Engineer: The starting design is a nanobody against an adhesin. How does it sit?

Target: MKTGDAESGWVHVQNRHFSGKANASQFSISEAEAKAILSSPDVSKIPINNTRSSYNKVTGQTYTLYERVITLDKNIGVDKFNGKPTNTITILTDKHGNLVTATPGRIK

Starting binder: QLQLVESGGGLVQAGGSMRLSCAASRNFGFGYMGWHRQAPGKQRELVAKIFFGDTTYADSVKGRFTISRDNTKNTVYLQMNSLKVEDTAVYYCAARSQFTGETYWGQGTQVTVSS

Co-folded model of the target and the binder:
């Protein structure tokens, strides 16, 4: 995963998933550890699990998000839907591999 | 391509100490890093591994060896104290990717413990 264009994606993850609030799934690993995972160039080697359509309010264009799911040998966060530890991270990128967001657990 | 570069091996007297280092050539991603060893005529065995601060040790080295990791340098260390002749082996750095499931190996470094 590229980090150059992914800085806004990382800030989005930081604000939402390291907030300490239970209204979003929260990482239980450090920010440095999460950033190391999400910035790894090896993320692109994970098979795409799903695609999602999204809308850019600034450009007025629809664009595709690419979903990848990592299951780890350690719990790395808390799933907001059941309040339980999760070993799963869901990563969304754009078509260029730039991080858009990531969350502990699955999406939907 | 991920490369693992080991350093720190050599000859040491029983009861002595030695520190091994292993540097990964790039951000490895999320995975285990650790050390395995192979004595002559024996199968390669796990010595120690580390995963986000969680450590695992072979029973034969518990209390004597300590694994640590510096994520800012992509480096893992093995501090070996109270060395015994039976610790003589080639020590291999290993890294296992959670992204691909692949295990990467260093070239190995000889540790020889003399009585």
């Amino acid at each position: 995963m590229k980090t150059g264009d992914a800085e806004s994606g990382w800030v989005h993850v930081q604000n939402r998933h390291f907030s300490g609030k239970a209204n979003a799934s929260q990482f239980s690993i450090s920010e440095a550890e999460a950033k190391a995972i999400l910035s790894s160039p090896d993320v692109s080697k994970i098979p795409i699990n799903n695609t999602r359509s999204s809308y850019n309010k600034v450009t007025g264009q629809t664009y595709t998000l690419y979903e990848r799911v990592i299951t780890l040998d350690k719990n790395i966060g808390v799933d907001k839907f059941n309040g339980k530890p999760t070993n799963t991270i869901t990563i969304l990128t754009d078509k260029h591999g730039n991080l858009v967001t990531a969350t502990p657990g699955r999406i939907k | 391509q991920l490369q693992l570069v080991e350093s720190g091996g050599g000859l040491v007297q029983a009861g002595g100490s030695m520190r091994l280092s292993c540097a990964a050539s790039r951000n490895f991603g999320f995975g285990y890093m650790g050390w395995h060893r192979q004595a002559p005529g024996k199968q390669r065995e796990l010595v120690a591994k580390i995963f986000f601060g969680d450590t695992t040790y072979a029973d034969s080295v518990k209390g004597r060896f300590t694994i640590s990791r510096d994520n800012t340098k992509n480096t893992v260390y093995l501090q070996m104290n109270s060395l015994k002749v039976e610790d003589t082996a080639v020590y291999y750095c290993a890294a296992r990717s959670q992204f691909t499931g692949e295990t990467y190996w260093g070239q190995g470094t000889q540790v020889t413990v003399s009585s």

Analyst: All structures and outcomes here are computed, not measured, and may be mistaken. Numbering runs sequentially along each chain.

In the binder's CDR1, R26 forms a salt bridge with target D42, and F30 lies against target I37 and L72. In CDR2, F51, F52 and D54 gather around target K74. In CDR3, Q98 hydrogen-bonds to target D73, while F99 covers a mostly hydrophobic patch. Each step is compared with the template, the best design so far.

Engineer: Would swapping F to E at position 99 hurt binding?

Analyst: Yes, it's predicted to hurt badly. The ring rests on target I37, D42, V43, I46 and I70, whereas the variant has no reliable pose. Glutamate probably suits neither the hydrophobic residues nor the acidic D42.

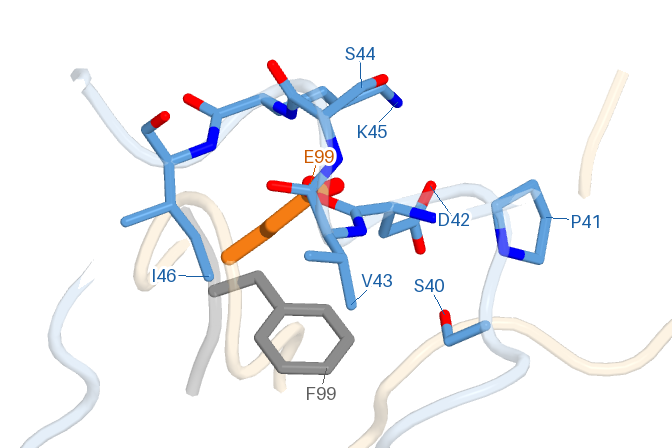
F to E at position 99, overlaid on the template's pose near target D42, V43 and I46, with the old side chain gray, the new orange and target residues blue. In every panel, a dashed line is a polar contact in that particular model; the description keeps to bonds found in a majority of the models.

Engineer: Does F to W at position 30 make the association less stable?

Analyst: No, predicted stability is about the same. The larger ring keeps target I37 but loses L72, and the template stays.

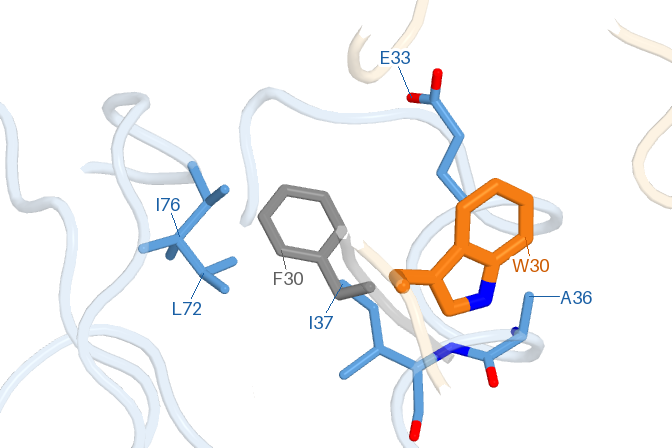
F to W at position 30, near target I37 and L72.

Engineer: True or false: Y to T at position 32 with F to V at position 52 boosts predicted affinity.

Analyst: False; it's expected to stay level. Threonine gives up tyrosine's hydrogen bond to target D73. Valine trades target I37 for I29 and keeps E33 and K74. The swaps could be neutral or offsetting; neither is kept.

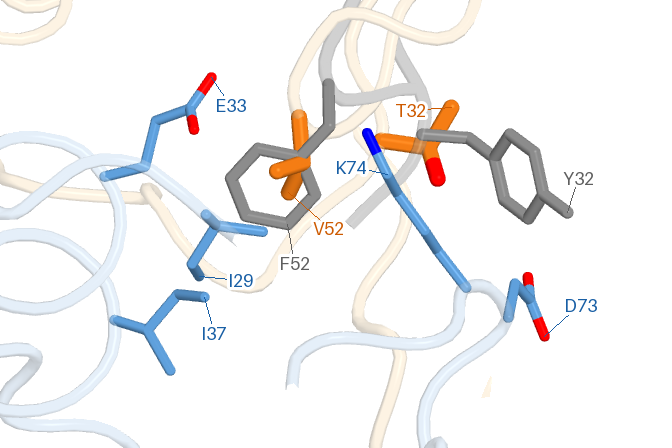
Y to T at position 32 and F to V at position 52, near target I29, D73 and K74.

Engineer: Should F to R at position 99 bind worse than the template?

Analyst: Yes, far worse in the prediction. The ring's contacts give way to an uncertain pose. Since both charges fail here, the patch apparently needs a nonpolar partner.

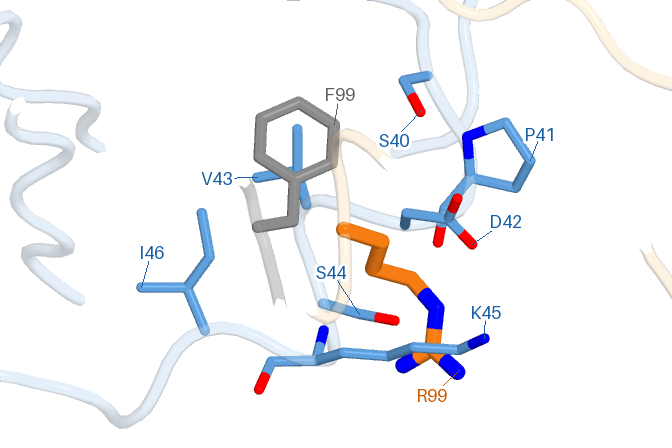
F to R at position 99, overlaid on the template's pose near target D42, V43 and I46.

Engineer: Does G to A at position 29 improve binding?

Analyst: No, predicted binding declines. This CDR1 glycine only grazes target A36 and S40, and the alanine variant cannot be placed reliably. Those faint contacts don't explain the loss.

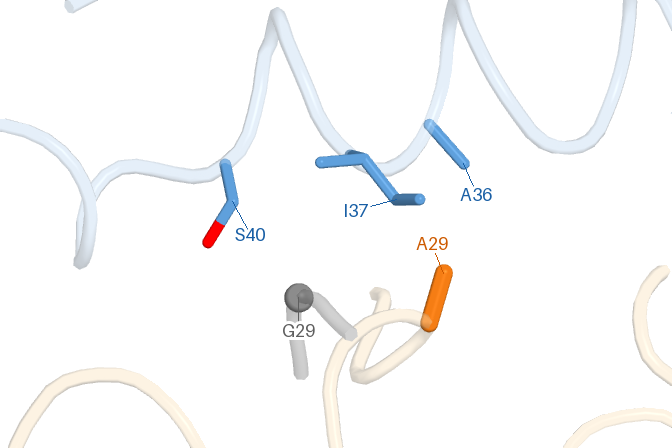
G to A at position 29, near target A36, I37 and S40.

Engineer: Would F to R at position 52 hurt how the binder sticks?

Analyst: Yes, it's predicted to hurt greatly. Phenylalanine lies against target E33, I37 and K74; with arginine, no dependable pose emerges. A long, positive side chain may fit poorly beside I37 and K74.

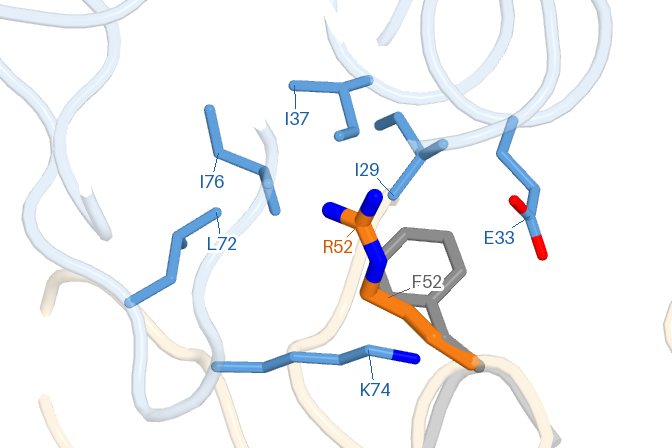
F to R at position 52, overlaid on the template's pose near target E33, I37 and K74.

Engineer: Does F to I at position 99 with G to R at position 101 destabilize the association?

Analyst: No, the modelled association becomes more stable, and this becomes the template. Isoleucine retains target D42, V43 and I46, though not I37 or I70. Where glycine had no lasting contact, arginine forms a salt bridge with target D73 and hydrogen-bonds to the T71 backbone. Neither swap can take sole credit.

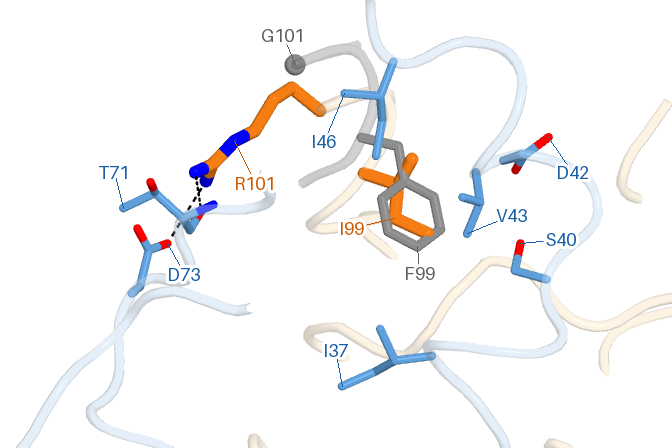
F to I at position 99 and G to R at position 101, near target V43, I46, T71 and D73.

Engineer: True or false: G to F at position 31 raises predicted affinity.

Analyst: True, computed affinity goes up, and the swap is kept. Glycine has no steady partner, and the ring only brushes target D42. However, neighboring binder F30 gains target S40, D42 and V43, so the benefit may come from reshaping CDR1.

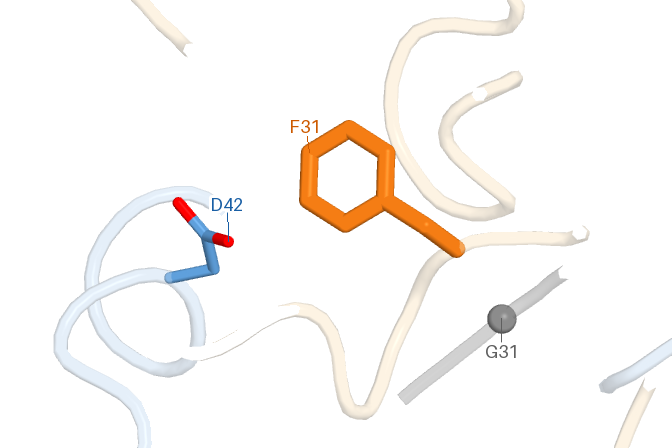
G to F at position 31, near target D42.

Engineer: Should Q to R at position 98 bind worse than the template?

Analyst: Yes, it's expected to be worse. Glutamine touches target L72 and hydrogen-bonds to both the backbone and side chain of D73. Arginine reaches the target's T71 backbone and pairs with D73, but binder R101 loses its own bridge there. The arginines may compete for one carboxylate.

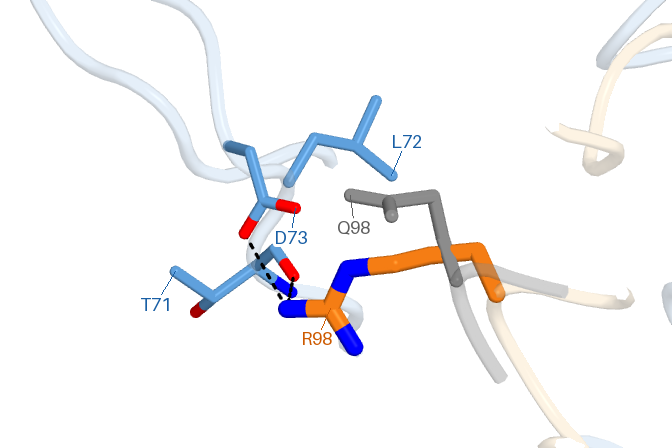
Q to R at position 98, near target T71, L72 and D73.

Engineer: Is binding improved with G to P at position 29?

Analyst: No, predicted binding is on a par, so glycine stays. Proline sits more snugly against target A36 and I37, but binder N27 loses its hydrogen bond to the A36 backbone, perhaps cancelling the gain.

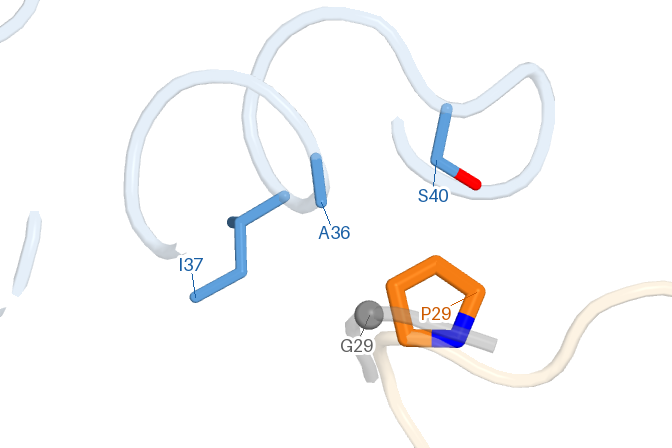
G to P at position 29, near target A36 and I37.

Engineer: Would N to I at position 27 with F to R at position 31 hurt?

Analyst: Yes, the predicted loss is large, and the pose becomes uncertain. Isoleucine's side chain cannot replace asparagine's hydrogen bond to the target's A36 backbone, and arginine removes the ring near target D42. Either could be responsible.

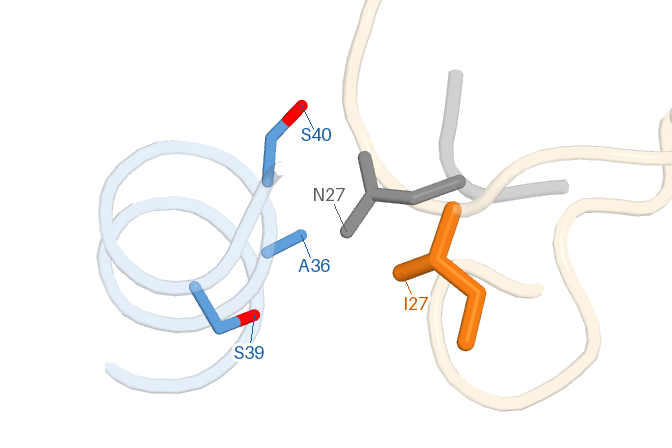
N to I at position 27, overlaid on the template's pose near target A36, S39 and S40.

Engineer: Does G to Y at position 53 with R to N at position 101 make the complex less stable?

Analyst: Yes, computed stability falls. Tyrosine leans on target E33, which glycine hardly reaches, but asparagine drops the salt bridge to target D73. Binder R96 picks up that pairing, so the cause is unclear.

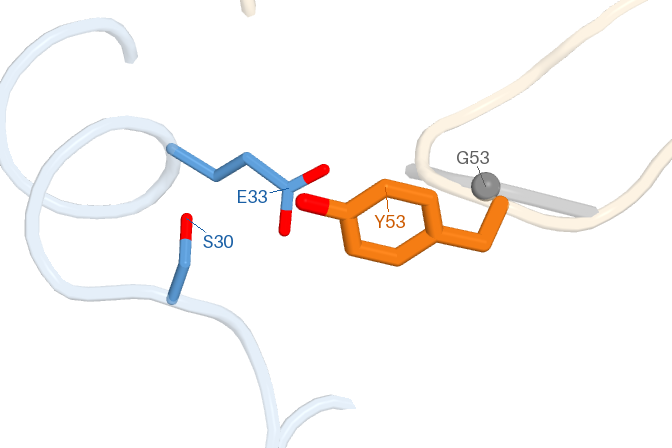
G to Y at position 53, near target S30 and E33.

Engineer: True or false: F to V at position 52, alone, boosts predicted affinity.

Analyst: True, modelled affinity rises sharply, and this is the new template. The ring spans target I29, E33, I37, K74 and I76; valine keeps just I29 and I76. Meanwhile, binder Y32 meets target K74, binder N71 hydrogen-bonds to target E33, and binder R96 pairs with target D73. A smaller side chain may let them settle in. The earlier, level step with valine also changes position 32 and uses a different template.

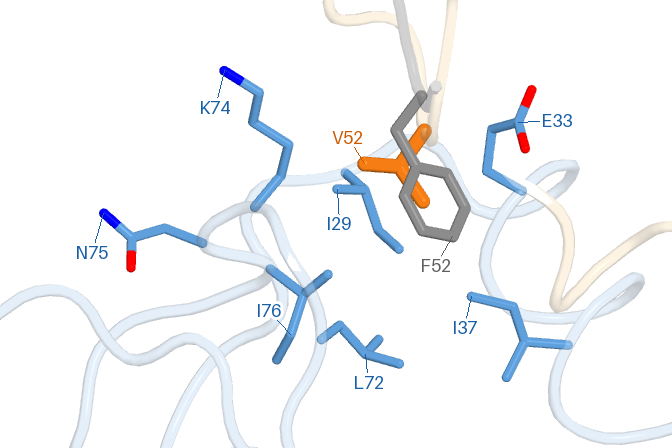
F to V at position 52, near target I29, E33 and I76.

Engineer: Should F to L at position 30 with Q to S at position 98 bind worse?

Analyst: Yes, it's predicted to fall below the template. Leucine gains target I70 but loses I46 and L72. Serine lacks glutamine's hydrogen bonds to target D73, probably because it is too short. Their effects can't be separated.

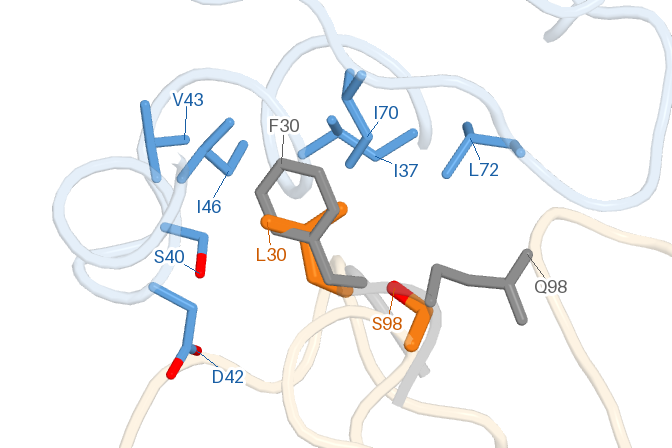
F to L at position 30 and Q to S at position 98, near target I46, I70 and L72.

Engineer: Does V to M at position 52 improve on the template?

Analyst: No, predicted binding declines. Methionine adds target E33, I37 and K74 to valine's contacts, but the binder's framework residues R69 and N71 lose their polar links to E33. Extra bulk seems to displace useful neighbors.

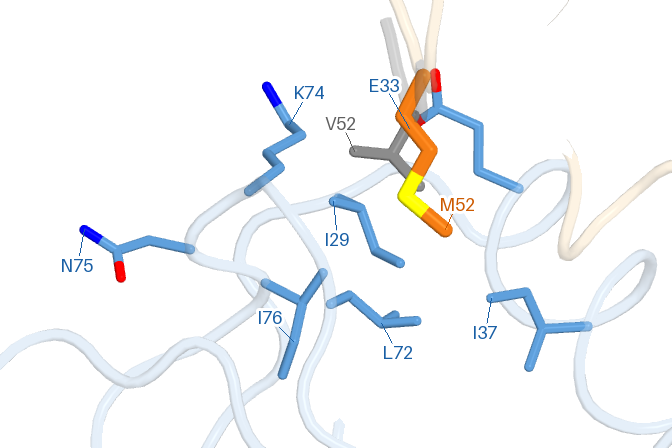
V to M at position 52, near target E33, I37 and K74.

Engineer: Would R to M at position 26 hurt binding?

Analyst: Yes, it's predicted to hurt severely. Arginine pairs with target D42, while methionine merely skims P41 and D42. That salt bridge apparently outweighs any repulsion from nearby target K45.

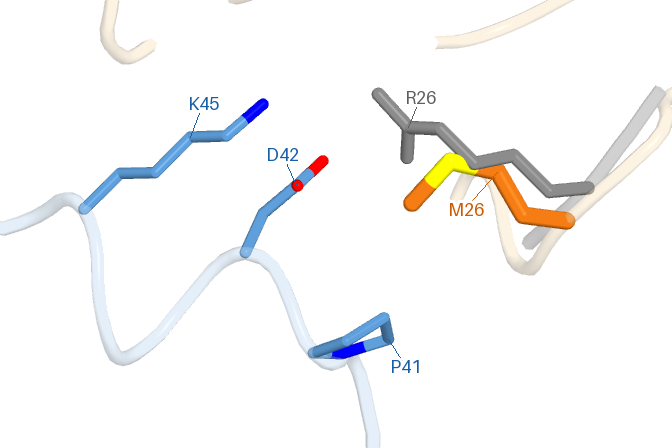
R to M at position 26, near target P41, D42 and K45.

Engineer: Does V to L at position 52 with Q to S at position 98 make the association less stable?

Analyst: Yes, modelled stability drops. Leucine reaches target E33, I37 and K74 but leaves I76, while serine again forfeits the hydrogen bonds to target D73. Both may contribute.

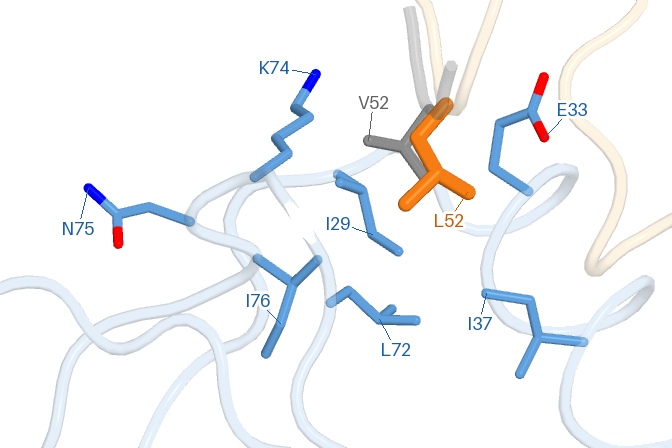
V to L at position 52, near target I29, K74 and I76.

Engineer: Which design ranks highest overall?

Analyst: The one combining G to F at position 31, F to V at position 52, F to I at position 99 and G to R at position 101. It is predicted to bind far better than the start, with a confidently modelled interface.

Its sequence: QLQLVESGGGLVQAGGSMRLSCAASRNFGFFYMGWHRQAPGKQRELVAKIFVGDTTYADSVKGRFTISRDNTKNTVYLQMNSLKVEDTAVYYCAARSQITRETYWGQGTQVTVSS

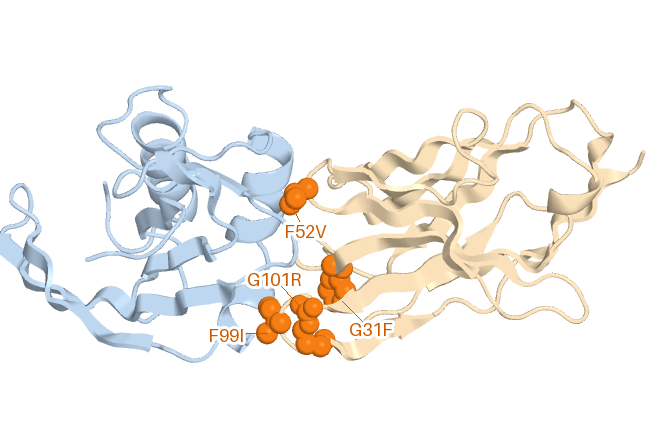
The final complex, with the target pale blue, the binder pale orange and side chains that differ from the start as orange spheres.

Engineer: What does this target want from a binder?

Analyst: The predictions favor hydrophobic contacts flanked by polar partners. Binder F30 and I99 cover the surface around target I37, V43 and I46, with F31 perhaps helping indirectly, and compact V52 meets target I29 and I76. Target D42 favors arginine at position 26, the target's A36 backbone takes a hydrogen bond from binder N27, and target D73 engages binder Q98, R96 and R101.

They disfavor charge at position 99, bulkier side chains at 52, alanine at 29, arginine at 98 and losing the salt bridge at 26. Extra contacts at one position are worth little if its neighbors lose theirs.